Changing a minibinder against a HEAT repeat protein from Persephonella

The binder covers a mostly helical surface of the target, a HEAT repeat-containing protein from Persephonella, where leucine, isoleucine and aromatic side chains lie among many charged ones. The 64-residue binder meets it mainly with its second and third helices. Nothing here is measured: all structures and outcomes are computed predictions.

Target sequence: MFKKHNPDEEYHIKRFNDFDEARIFIEDMNRDKELTIAAIDYMISHKEYYFLLKNLYRHIKEKNLRREIFEYALLSLDICPKREEDIKIIMEILQMKNSFSEDMVEFLKGCSCQLKDFILGLLENKDPYIRKNAVSILMHCPDEKTKNKIKLLIKKEESSEVKDEMRKFLDIVND

Starting binder sequence: RREERRLRRRLRRIQPRLNRRGANRREVRRELRELLRELLRSAGSDEFEEIREEFRQIFRALFR

1. What comes of changing arginine 33 to asparagine, alanine 43 to leucine and arginine 56 to glutamate? Predicted binding is about the same, and the starting design remains the running best. The binder's Arg33 forms a salt bridge with the target's Asp41, and its Arg56 with Glu68 and Glu71. The mutant cannot be placed reliably, so its contacts are unknown and the tie says little about those bridges.

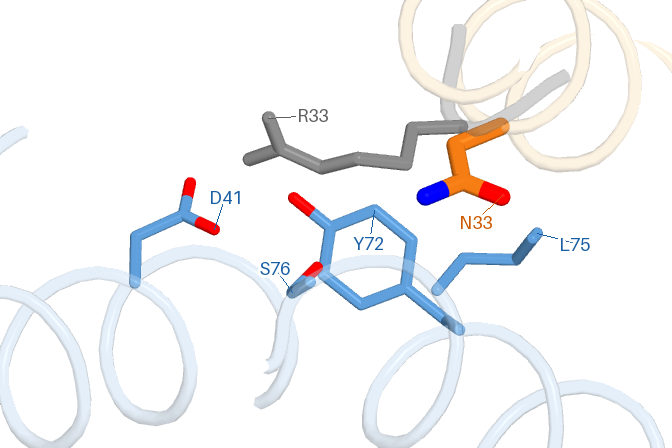
Arginine 33 to asparagine, overlaid on the earlier pose near Asp41, Tyr72, Leu75 and Ser76, with the old side chain gray, the new one orange and target residues blue. In every panel, a dashed line is a polar contact in that particular model; the text counts only contacts that most of the models share.

2. How about arginine 33 to lysine, arginine 41 to methionine and phenylalanine 63 to tyrosine? Predicted binding is much stronger, making this the running best. In helix 2, lysine keeps the bridge to the target's Asp41 and a hydrogen bond to Ser76. Methionine gives up a bridge to the target's Glu34 and lies against that residue and the target's Lys33. In helix 3, tyrosine stays against Glu106 and Phe107. No single change can be credited.

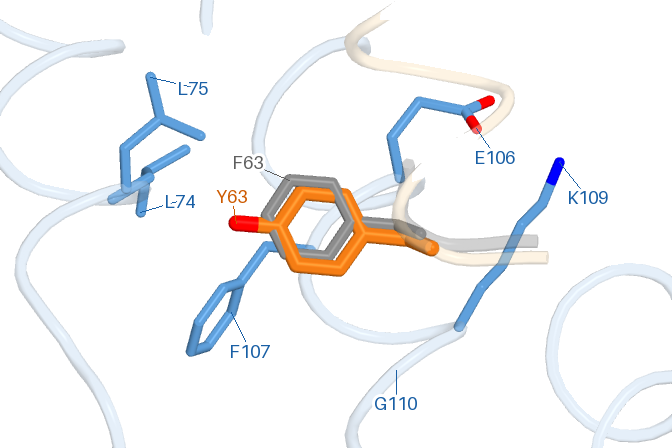
Phenylalanine 63 to tyrosine, with the target's Leu75, Glu106, Phe107 and Gly110.

3. What follows from leucine 40 to glutamine with arginine 60 to asparagine? The mutant is far less likely to bind, by the model, and its placement is uncertain. The binder's Leu40 nestles against the target's Ile37 and Ile69, and its Arg60 rests on Glu106. A polar amide may suit the isoleucine patch poorly, though either change could be responsible.

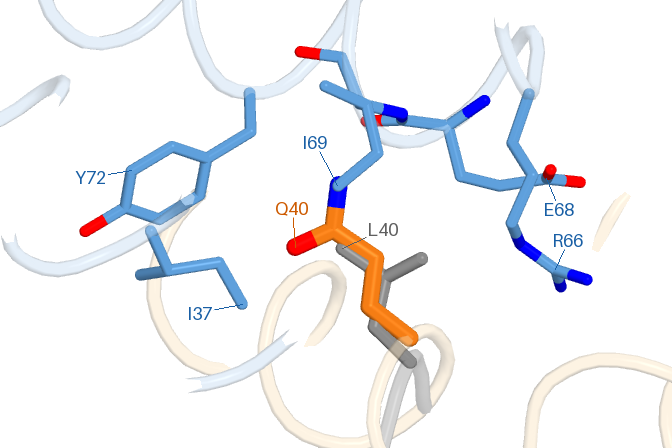
Leucine 40 to glutamine, overlaid on the earlier pose near the target's Ile37, Glu68 and Ile69.

4. What does serine 42 to histidine do in helix 2? The modelled interaction gets much weaker. Neither residue has a lasting contact with the target, yet the binder shifts and its Arg29 loses a hydrogen bond to the backbone of the target's Leu77. The bulkier ring may act indirectly, through the binder's own shape.

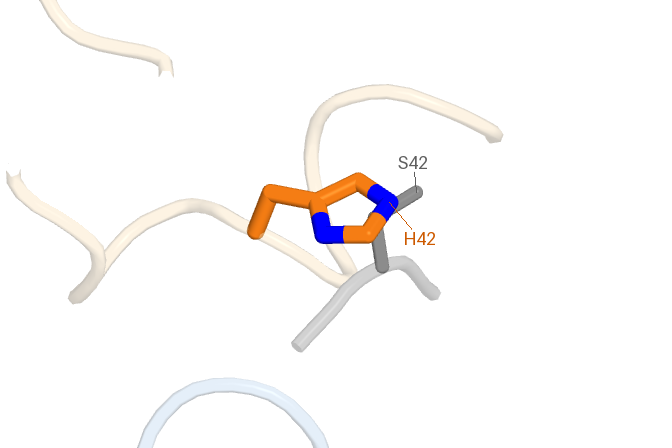
Serine 42 to histidine, with the old binder overlaid on the new pose and no target residue close enough to draw.

5. And arginine 64 to glutamine, at the binder's tip? This mutant is predicted to bind more tightly and becomes the running best. Both side chains lie against the target's His140, so the contacts do not explain the gain, although the change does remove one positive charge from an arginine-rich binder.

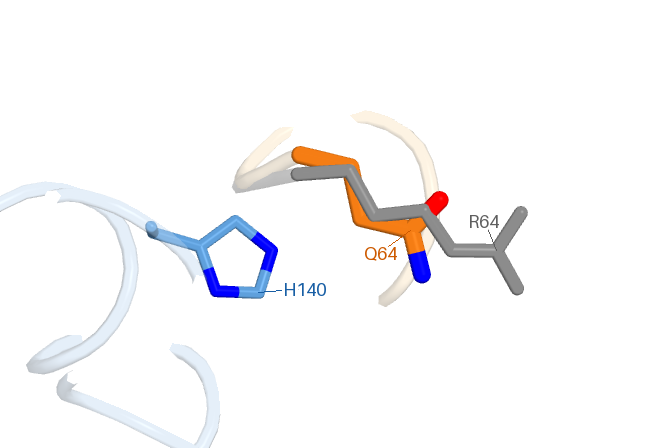
Arginine 64 to glutamine, beside the target's His140.

6. How does helix 3 take phenylalanine 59 to leucine with arginine 60 to phenylalanine? The pair is strongly disfavored by the calculation. The binder's Phe59 spans the target's Glu71, Leu74, Leu75, Asp103 and Glu106, whereas leucine reaches only Glu71 and Leu75. Position 60 still meets Glu106, but the binder's Phe55 loses contact with Glu71 and Leu75. Thinner packing is a plausible cause.

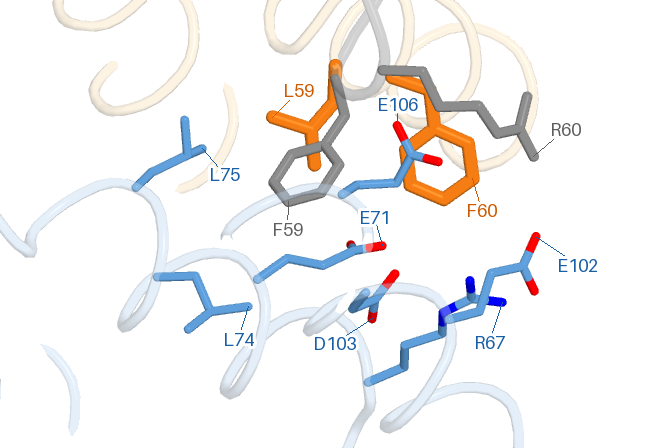
Phenylalanine 59 to leucine and arginine 60 to phenylalanine, with the target's Glu71, Leu74, Leu75, Asp103 and Glu106.

7. What happens with leucine 40 to alanine alone? Predicted binding is much weaker. Alanine keeps a backbone hydrogen bond to the target's Lys33 and touches Tyr72, but loses Ile37, Glu68 and Ile69, and the binder shifts. A methyl group seems too small to fill this partly hydrophobic site.

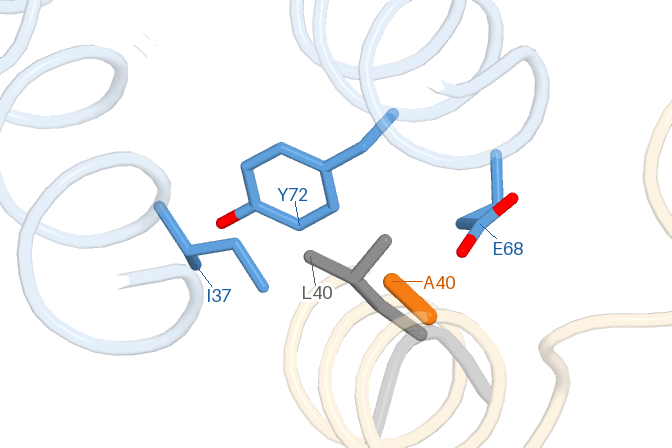
Leucine 40 to alanine, with the old binder overlaid on the new pose near the target's Ile37, Glu68 and Tyr72.

8. Where do serine 45 to threonine and arginine 56 to lysine lead? The mutant is predicted to bind far more weakly. The binder's Arg56 bridges the target's Glu68 and Glu71, but the mutant docks differently, with lysine at Tyr72 and Ser76 and the loop threonine grazing Gly110 and Gln114. Arginine's broad charged group may hold two carboxylates better, though the loop change could also matter.

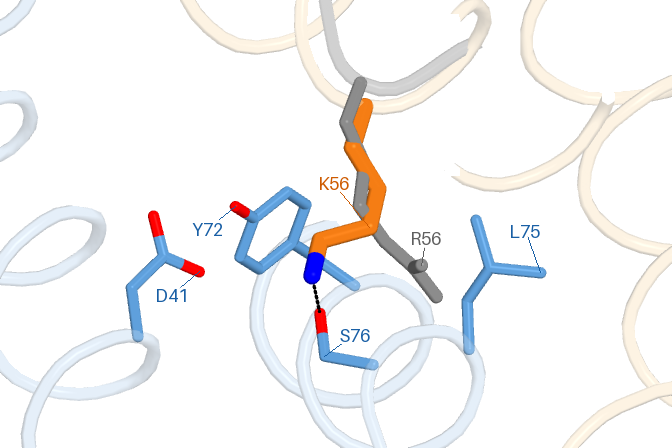
Arginine 56 to lysine, with the old binder overlaid on the new pose near the target's Tyr72 and Ser76.

9. What about leucine 32 to isoleucine and leucine 36 to methionine, both in helix 2? The modelled interaction gets far weaker. Position 32 loses its contact with the target's Leu75, while position 36 keeps Glu71 and Tyr72 but trades Glu68 for Leu75. All these side chains are hydrophobic, so shape probably matters here.

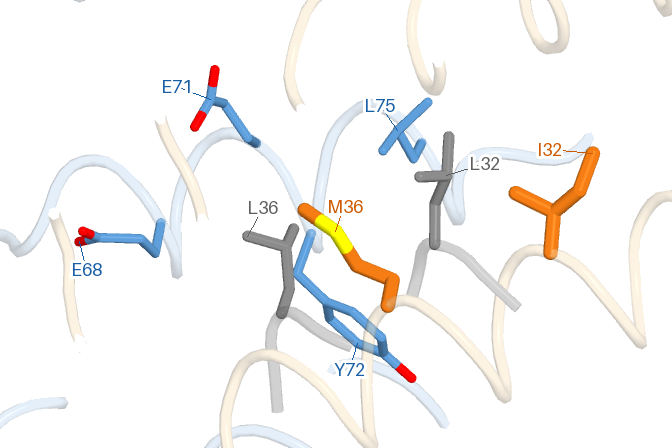
Leucine 32 to isoleucine and leucine 36 to methionine, with the target's Glu68, Glu71, Tyr72 and Leu75.

10. How does a mutant with arginine 37 to tyrosine, leucine 40 to isoleucine and alanine 43 to histidine fare? Predicted binding is weaker. Tyrosine trades a salt bridge with the target's Glu34 for contact with Ile37. Isoleucine keeps leucine's partners and adds packing against the target's Lys33 and Tyr72, while the loop histidine finds no lasting partner. The lost bridge may contribute, but the effects cannot be separated.

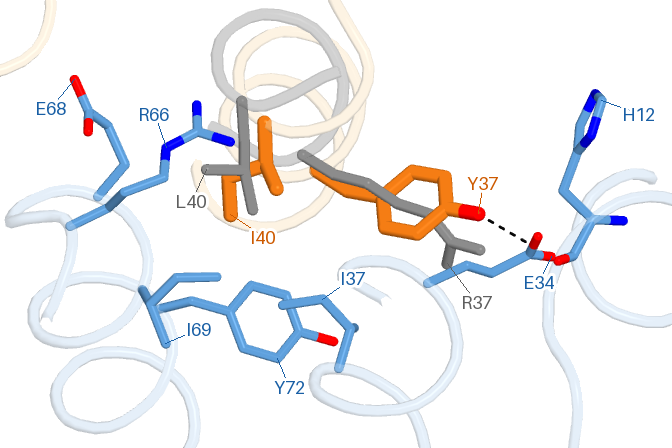
Arginine 37 to tyrosine and leucine 40 to isoleucine, with the target's Glu34, Ile37, Ile69 and Tyr72.

11. What results from alanine 43 to serine, arginine 52 to leucine and tyrosine 63 to arginine? The calculation heavily disfavors this mutant. Leucine still touches the target's Glu68 but cannot form the old salt bridge. The binder's Tyr63 lies on the target's Leu75, Glu106 and Phe107 and hydrogen bonds to the Leu74 backbone, whereas arginine only brushes His140. Position 43 stays out of contact, so the two losses in helix 3 are the likelier causes.

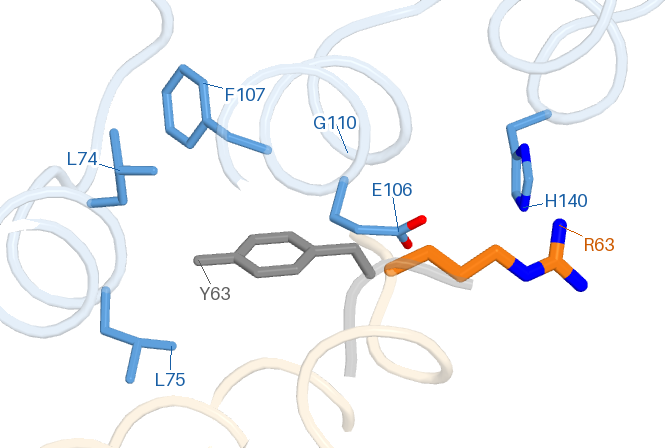
Tyrosine 63 to arginine, with the target's Leu74, Leu75, Glu106, Phe107 and His140.

12. What is the effect of serine 45 to glycine with leucine 62 to aspartate? By the model, the mutant is much less likely to bind, and no reliable placement emerges. The binder's Ser45 has no regular target partner and its Leu62 only skims the target's Leu75. Glycine may loosen the loop, or aspartate may unsettle helix 3.

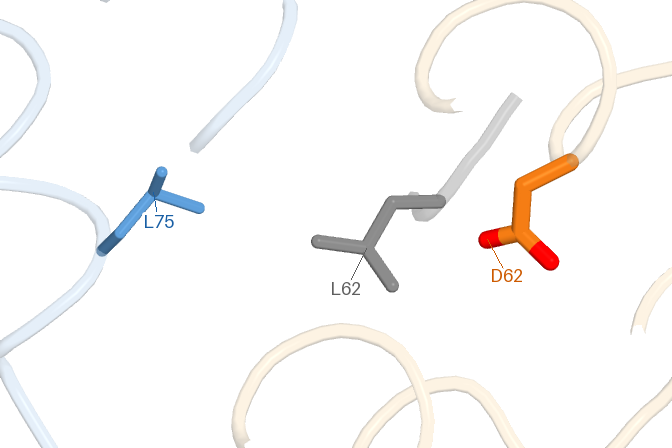
Leucine 62 to aspartate, near the target's Leu75.

13. What does the binder's lysine 33 to leucine do by itself? Predicted binding is far weaker. The salt bridge to the target's Asp41 and the hydrogen bond to Ser76 disappear, along with packing against Tyr72 and Leu75. Leucine merely touches Ser76, and the binder shifts. This site seems to favor a long chain with a positive tip.

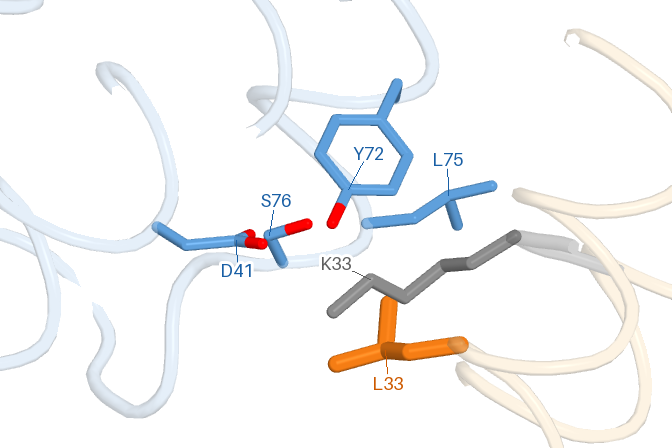
Lysine 33 to leucine, with the target's Asp41, Tyr72, Leu75 and Ser76.

14. How do glutamate 34 to alanine and leucine 40 to isoleucine work together in helix 2? The modelled interaction gets stronger, and this becomes the running best. Position 34 stays clear of the target. Isoleucine keeps the target's Ile37, Glu68 and Ile69, adding packing against its Lys33 and a backbone hydrogen bond to Arg66. The binder's Met41 also gains a backbone hydrogen bond to that lysine. A snugger fit is plausible, but alanine, which favors helices, may share the credit.

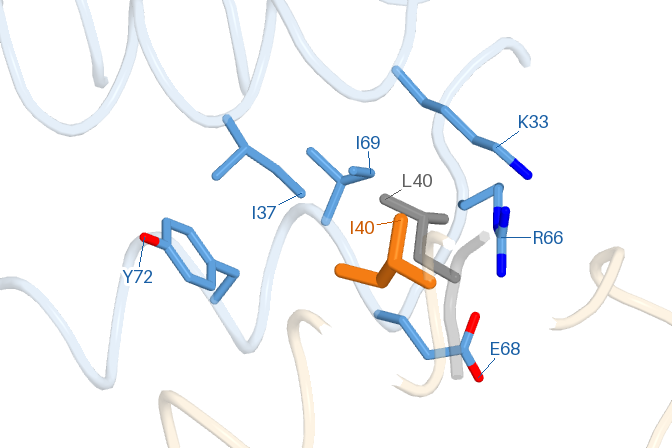
Leucine 40 to isoleucine, with the target's Lys33, Ile37, Arg66, Glu68 and Ile69.

15. What comes of leucine 36 to isoleucine, arginine 37 to tyrosine and alanine 43 to histidine? The mutant is predicted to bind much more weakly. Position 36 loses the target's Glu71, position 37 trades Tyr72 for Tyr11 and His12, and position 43 loses a backbone hydrogen bond to Arg66. The last two changes also appear in mutant 10, casting suspicion on at least one of them.

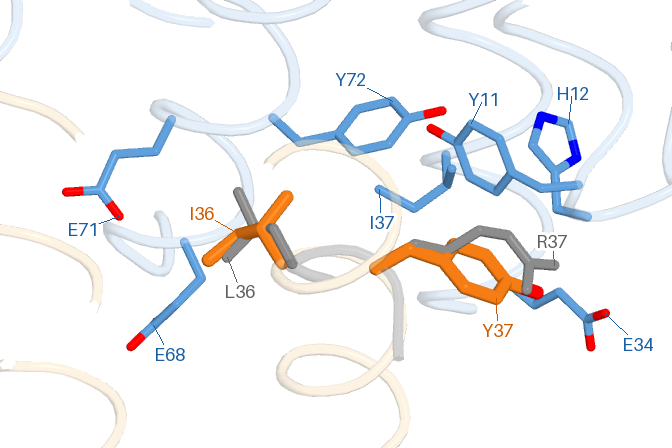
Leucine 36 to isoleucine and arginine 37 to tyrosine, with the target's Tyr11, His12, Ile37, Glu71 and Tyr72.

16. And arginine 10 to methionine, proline 16 to arginine and leucine 36 to isoleucine? Predicted binding is essentially unchanged, so the running best stands. The two positions in helix 1 stay off the target. Isoleucine again keeps the target's Glu68 and Tyr72 but loses Glu71, which suggests that it is not the main problem in mutant 15.

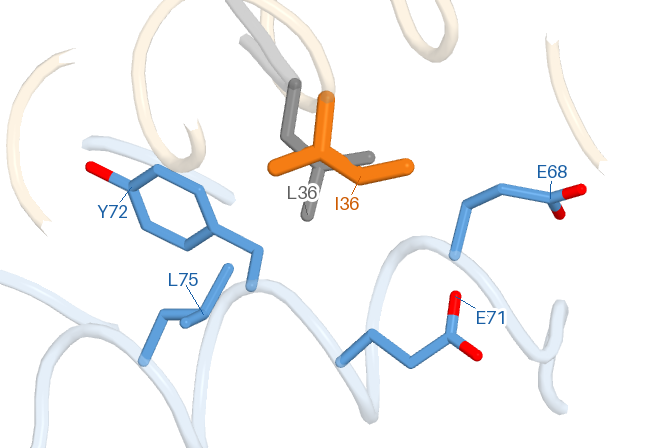
Leucine 36 to isoleucine, with the target's Glu68, Glu71, Tyr72 and Leu75.

17. What happens with leucine 36 to histidine, arginine 37 to methionine and phenylalanine 59 to tyrosine? This combination is strongly disfavored by the calculation. The binder docks differently: histidine leaves the target's Glu68, Glu71 and Tyr72 for Leu75 and Phe107, methionine moves to Lys109 and His140, and tyrosine hydrogen bonds to the Glu71 backbone. Added polarity at two central positions may be to blame, but no change is isolated.

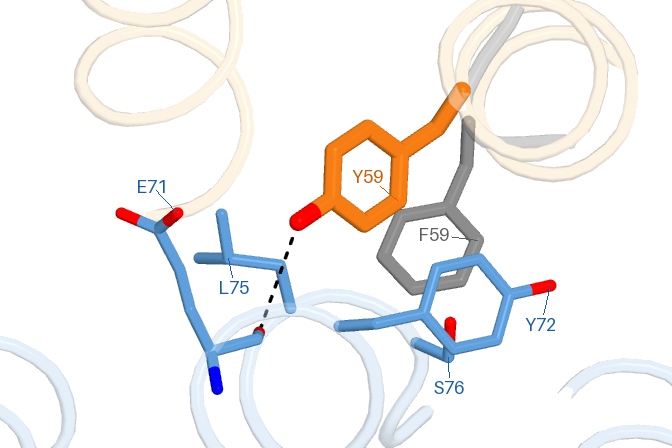
Phenylalanine 59 to tyrosine, with the old binder overlaid on the new pose near the target's Glu71, Tyr72 and Leu75.

Mutant 14 is the best overall, with a confidently modelled interface and much stronger predicted binding than the start. It carries arginine 33 to lysine, glutamate 34 to alanine, leucine 40 to isoleucine, arginine 41 to methionine, phenylalanine 63 to tyrosine and arginine 64 to glutamine.

Final binder sequence: RREERRLRRRLRRIQPRLNRRGANRREVRRELKALLRELIMSAGSDEFEEIREEFRQIFRALYQ

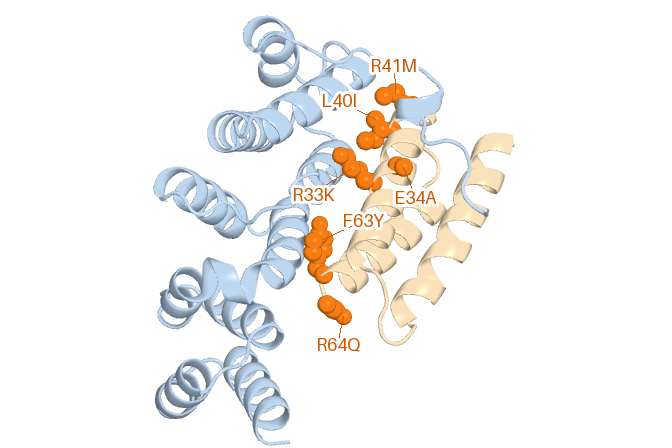
The final complex, with the target pale blue, the binder pale orange and side chains that differ from the start as orange spheres.

The predictions favor a binder that covers the target's Glu71, Tyr72 and Leu75 with hydrophobic side chains: leucine at 32, leucine or isoleucine at 36, and phenylalanine at 55 and 59. Position 40 needs a sizeable aliphatic side chain against the target's Ile37 and Ile69, and 63 suits an aromatic ring against Phe107. Around this core, they favor lysine at 33 for the target's Asp41, and arginines at 52 and 56 for Glu68 and Glu71. The best design also has methionine at 41 and glutamine at 64.

The clearest changes to avoid, each tested alone, are alanine at 40, leucine at 33 and histidine at 42. Evidence from combined changes also argues against a smaller side chain at 59, losing the ring at 63, aspartate at 62, and tyrosine at 37 together with histidine at 43.